# A minibinder for the UPF0125 protein PHAMO_230046

The target is the UPF0125 protein PHAMO_230046 from Pseudomonadota.

Target sequence: MKVGVVYATPARQSWLTIDVPEGSTVKDAIEKSGILRQFPEIDLEAQKVGIYGKATTLEAVIEDGARIEIYRQITADPKTVRRRPREGAAPANGGAEG

Starting binder: RNLTEEEYEFLFEMFIREFYNYYIEEFLAEAGSKEEALEYMREFLLDRIDFILEEVFGILDEKEKEKAKKIFKRVLEREVKYLLQ

Folding the sequences together gives this model.
Amino acid sequence: MKVGVVYATPARQSWLTIDVPEGSTVKDAIEKSGILRQFPEIDLEAQKVGIYGKATTLEAVIEDGARIEIYRQITADPKTVRRRPREGAAPANGGAEG
Amino acid sequence: RNLTEEEYEFLFEMFIREFYNYYIEEFLAEAGSKEEALEYMREFLLDRIDFILEEVFGILDEKEKEKAKKIFKRVLEREVKYLLQ
Repeated sequence: MKVGVVYATPARQSWLTIDVPEGSTVKDAIEKSGILRQFPEIDLEAQKVGIYGKATTLEAVIEDGARIEIYRQITADPKTVRRRPREGAAPANGGAEG
Repeated sequence: RNLTEEEYEFLFEMFIREFYNYYIEEFLAEAGSKEEALEYMREFLLDRIDFILEEVFGILDEKEKEKAKKIFKRVLEREVKYLLQ
């Protein structure tokens, strides 16, 4: 069956199409694709993966036509994410009052 | 380094999905629903669109940045609707 394996950085984007046996897992397809050799920084133990935008696991059995997506951990500021994003809720008085 | 529209769409689609999968729980913690959380995420990214294009993607040329901004907004609208489902 044919599946896609994708990974993208600003410098380089890769979309690989491979054939895998029926019953193959997400991990099997990633390893067979060669994408880990193209991007040595990928660490499957630390990075999330998905199929068409929805999180999955390395052990998930994939279906024909799946697009497996490897997600970089983005360094967007998580502190800003947890705060009121529209209103810019910087601590006014040093935040000592908890 | 000027990317095609298709390359920008793929790059931004992956960025938004990466952001969603790593940070949606932070928005859910402050929202009453997934729909509200995704709306917070959308607003967060739109409020920071110039920063993202400049600092995350290295797009500094004003003409190229305006092209990329239109594409980013279009992709973001599509992805928020998709991810809600």

All structures and binding changes here are computed rather than measured, reflecting how a structure prediction model rates each variant's interface.

## Helix 1 along the target's loops and strands

The first variant carries Y23N, in binder helix 1, and scores above the starting design. The tyrosine lies against target I74 and P78 and hydrogen-bonds to the I74 backbone. Asparagine keeps only the P78 contact, while binder N21 gains a hydrogen bond to the backbone of target A55. Removing the ring may let the neighboring part of the helix settle better. This variant becomes the reference, the design on which further mutations are made.

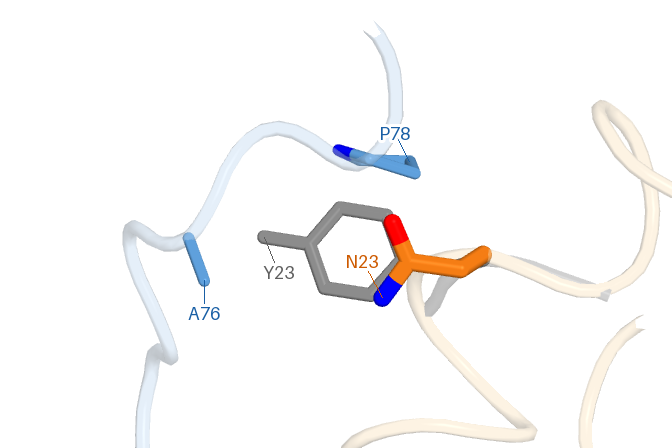
Y23N near target A76 and P78, with the old binder laid onto the new pose, the old side chain gray, the new one orange and target residues blue. Here and below, any dashes link polar atoms that lie close in one sampled model; the text counts only contacts that most of the models share.

Next door, Y22E sends computed binding sharply down. The binder's tyrosine sits among target K48, Y71, R72 and Q73 and hydrogen-bonds to the K48 backbone. Glutamate trades all of this for a salt bridge with K48. The charge is complementary, but an ion pair apparently cannot replace a ring that spans separate loop segments.

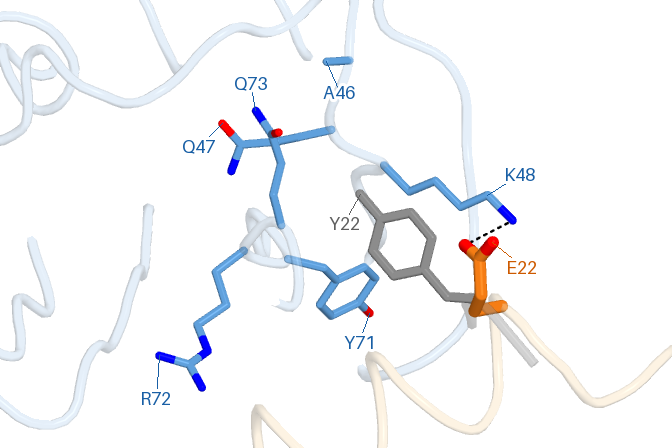
Y22E with target A46, Q47, K48, Y71, R72 and Q73.

E13L, earlier in helix 1, is strongly disfavored by the calculation. The glutamate forms a salt bridge with R67 on a target strand, whereas leucine only grazes that arginine. The likely cost is leaving a positive charge at the interface without its partner.

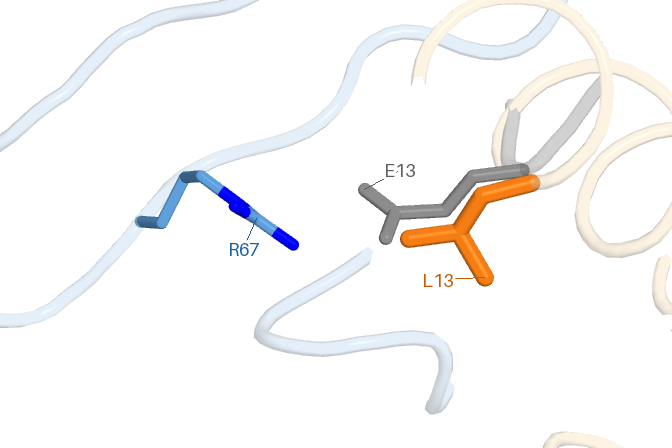
E13L beside target R67.

## Helix 2 and the target's C-terminal region

D47S, in binder helix 2, leaves computed binding essentially unchanged. In the reference, the aspartate forms salt bridges with target R83 and R86, while serine has no persistent partner. These ion pairs seem to contribute little, perhaps because this stretch of the target is mobile and well solvated. The reference keeps D47.

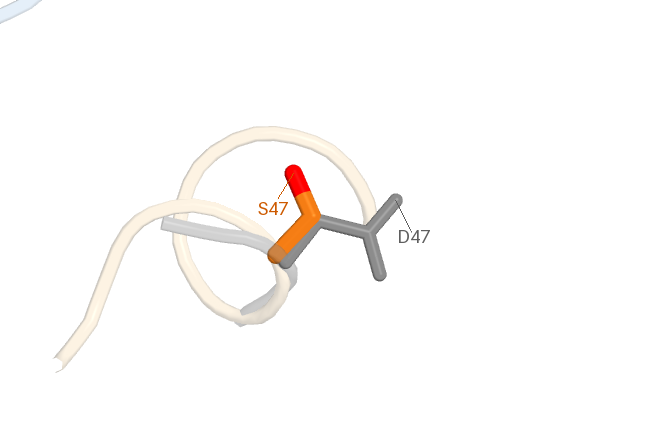
D47S with the old binder laid onto the new pose and no target residue close enough to draw.

## The binding face of helix 1

F10M is predicted to diminish binding. The binder's phenylalanine covers a strand surface made of target V6, Q13, S14 and W15, of which methionine reaches only Q13 and W15. Both side chains are hydrophobic, so the difference probably lies in shape, with a broad, rigid ring covering the patch better than a flexible chain.

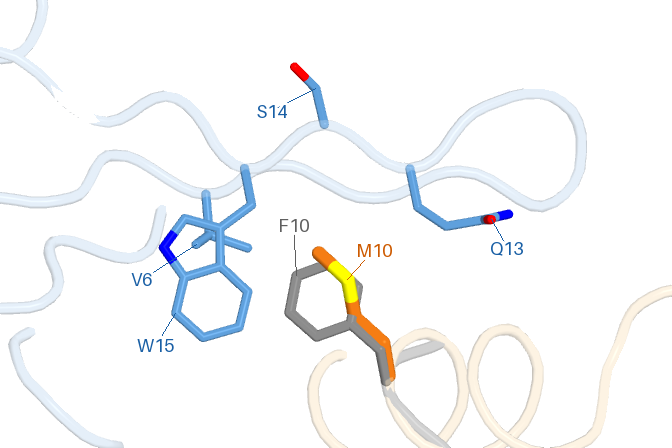
F10M against target V6, Q13, S14 and W15, with the old binder superimposed on the new pose.

The F19W variant scores below the reference. Binder F19 has no consistent target contact in this pose, and tryptophan reaches target P78 and K79. Nearby contacts rearrange, with binder N23 leaving P78 and hydrogen-bonding to K79. The larger ring may disturb how this target segment lies against the binder, although the contacts alone do not explain the loss.

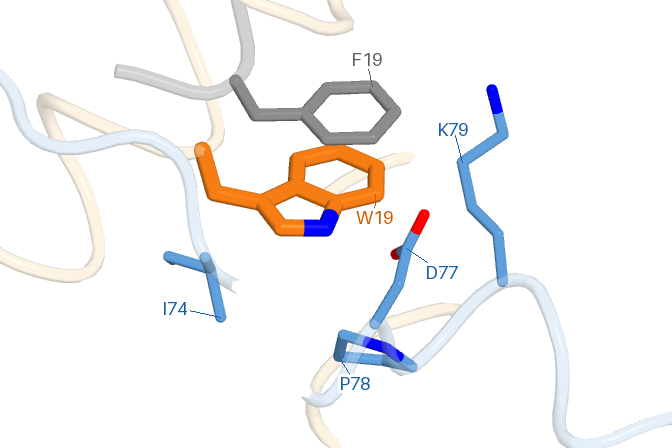
F19W with target I74, D77, P78 and K79.

N21F is predicted to destabilize the complex severely. The binder's asparagine hydrogen-bonds to the backbone of target G53 and A55, and its own backbone bonds to target K48. Phenylalanine lies along G53, K54 and A55 and still touches Y71, but those hydrogen bonds disappear. This loop presents polar backbone groups, which a small amide presumably satisfies far better than a ring.

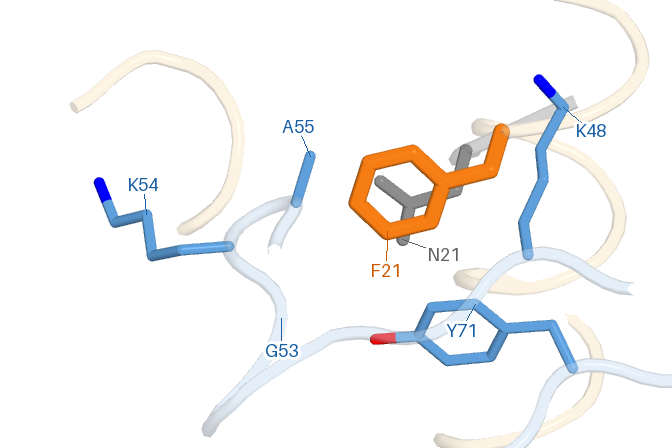
N21F among target K48, G53, K54, A55 and Y71.

With E18S, computed binding goes up. Like the glutamate, serine contacts target Y71, R72 and I74 and hydrogen-bonds to the R72 backbone, but the pose shifts. Binder N23 moves from target P78 to T75 and gains a hydrogen bond to the I74 backbone. Binder L11 moves from target P10 to Q13, and binder N21 loses its bond to A55. Plausibly, reaching the same backbone with a shorter side chain seats the helix better. E18S joins Y23N in the reference.

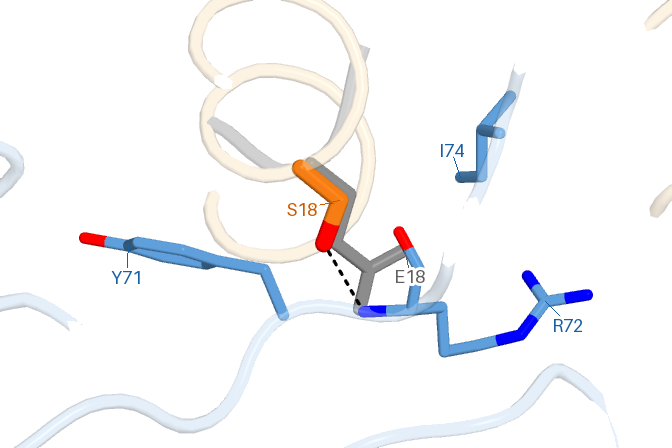
E18S beside target Y71, R72 and I74, with the old binder laid onto the new pose.

## Around target P10 and the segment from Y71 to R83

L11Y, in helix 1, is disfavored relative to the new reference. Leucine touches only target Q13, whereas tyrosine spreads along T9 through Q13 and hydrogen-bonds to the A11 backbone. Far along the binder, however, E30 loses its contact with target V81 and its bond to the R83 backbone. The local gain may come at the expense of fit elsewhere.

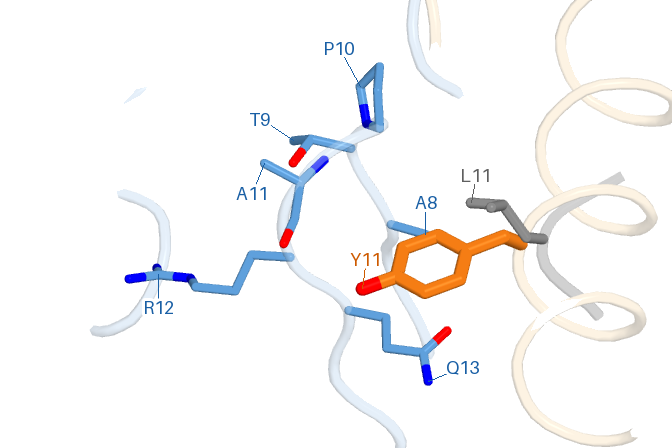
L11Y along target residues A8 through Q13.

L11F also lowers computed binding. The ring covers the same target stretch as tyrosine, and binder E30 again lets go of V81 and R83. This time binder E26 loses target P78 as well. Since both rings fare similarly, the tyrosine hydroxyl is unlikely to be the problem, and engaging this loop may slightly unseat the rest of the helix.

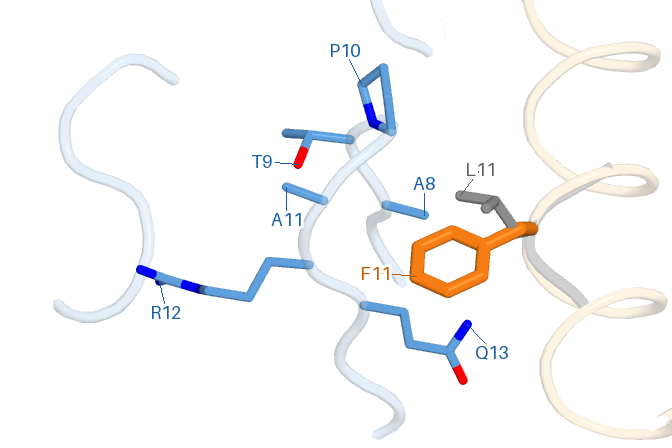
L11F along target residues A8 through Q13.

E26L, toward the far end of helix 1, scores about level with the reference. Glutamate already rests against target P78 and V81, and leucine keeps both while adding A76. A hydrophobic residue looks natural on this nonpolar patch, but the aliphatic part of glutamate may serve just as well. The mutation is not carried forward.

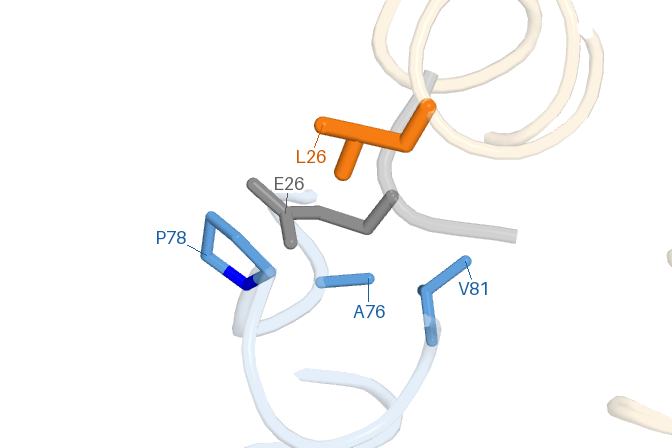
E26L with target A76, P78 and V81.

S18A is predicted to weaken binding. Alanine still touches target Y71 and I74 but loses R72, including the hydrogen bond to its backbone, and binder N23 slips off target T75 and A76. Taken with E18S, this suggests that small size is not enough at position 18, and that the hydroxyl helps hold the helix in place.

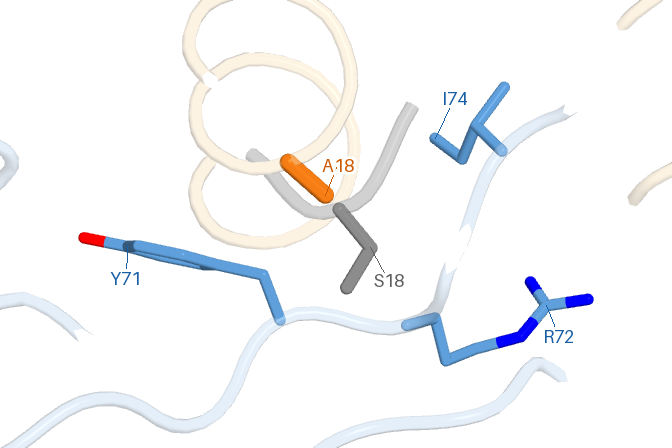
S18A beside target Y71, R72 and I74.

The L11Q variant scores below the reference. Glutamine keeps leucine's contact with target Q13 and adds hydrogen bonds to Q13 and the T9 backbone, while binder E26 loses target P78. The new bonds may not repay the cost of desolvating an amide. As with the aromatic replacements, added contact near position 11 comes with lost contact at the other end of the helix.

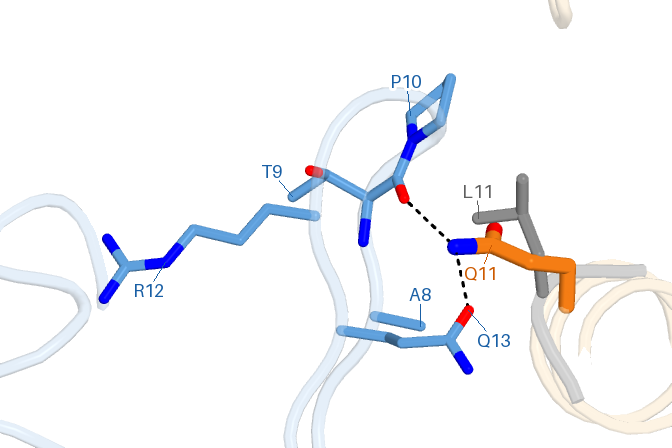
L11Q with target A8, T9, P10, R12 and Q13.

F15L makes no appreciable difference to computed binding. Either side chain reaches from helix 1 to target I74, so aromaticity seems unnecessary here. Binder S18 loses some packing and N23 loses its bond to the I74 backbone, without an evident net cost. The reference retains F15.

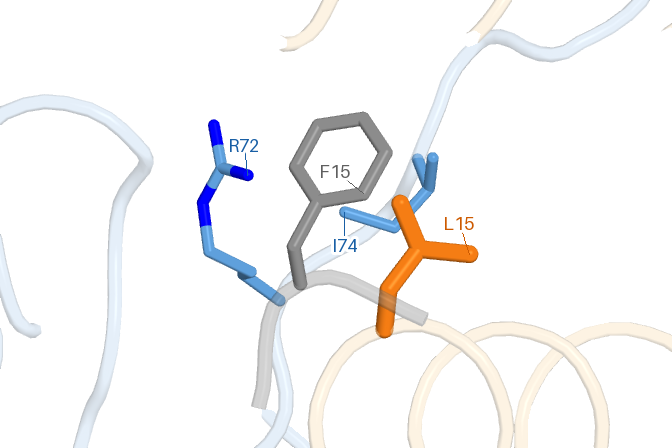
F15L near target R72 and I74.

## The target loop at Y52 and G53

R17W, in helix 1, is predicted to diminish binding greatly. The arginine lies across target G53, E69 and Y71 and forms a salt bridge with E69, despite the nearby positive charge of target R67. Tryptophan keeps the packing and adds Y52, but cannot pair with the carboxylate. The salt bridge appears to matter much more than extra surface or relief from repulsion.

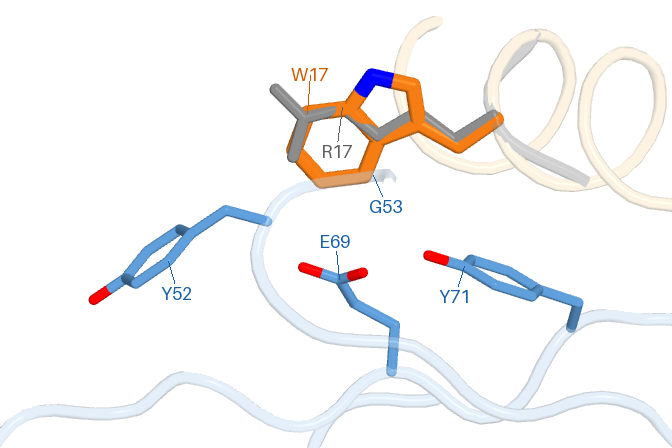
R17W with target Y52, G53, E69 and Y71, the old binder superimposed on the new pose.

Y20F is neither favored nor disfavored by the calculation. The binder's tyrosine only brushes target G53, and phenylalanine makes no lasting contact, so the hydroxyl seems dispensable. Elsewhere, binder R17 and Y82 gain contacts with target Y52 and K54, respectively, while binder E30 releases target V81 through R83. The reference stays as it is.

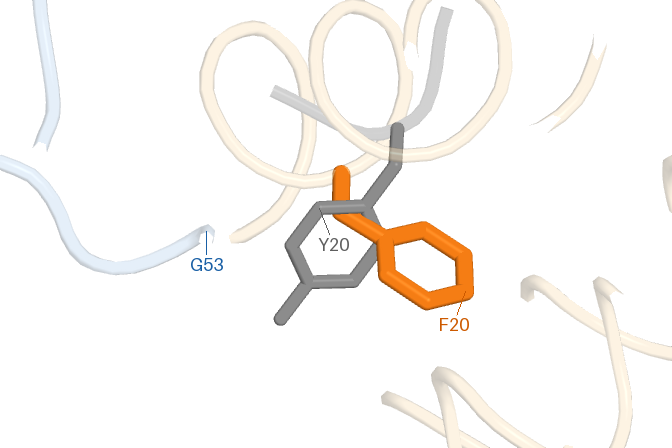
Y20F near target G53.

## What the target wants from a binder

The best design combines Y23N and E18S. It scores far above the starting binder, and its interface is predicted with confidence.

Final binder: RNLTEEEYEFLFEMFIRSFYNYNIEEFLAEAGSKEEALEYMREFLLDRIDFILEEVFGILDEKEKEKAKKIFKRVLEREVKYLLQ

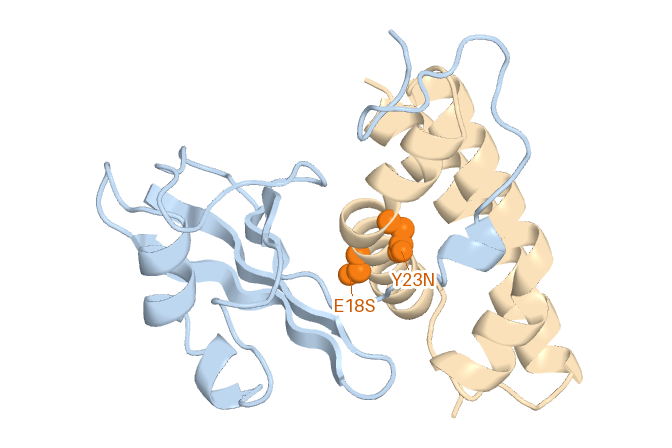
The whole final complex, with the target pale blue, the binder pale orange and side chains that differ from the start as orange spheres.

The predictions favor an interface carried mainly by binder helix 1. Its most sensitive positions call for an acid at 13 facing target R67, a base at 17 facing target E69, a small amide at 21 for the backbone around target G53, and tyrosine at 22 between target K48 and Y71 to Q73. Only one replacement was tested at each, but each brings a large predicted loss.

Around that core, the calculation prefers phenylalanine at binder position 10, over target V6 and W15, and leucine at 11. Along the target backbone from R72 to A76, it favors short hydrogen-bonding side chains: serine at 18 and asparagine at 23. Binder M14 sits against target V6, A8, E69 and Y71, but its preferences are untested. Positions 15, 20, 26 and 47 tolerate the substitutions tried.

The predictions argue against replacing the central polar residues with hydrophobic ones, giving up the rings at binder positions 10 and 22, removing the hydroxyl at 18, enlarging 19, or putting a ring or an amide at 11. On this target, added contact alone is a poor guide to better computed binding.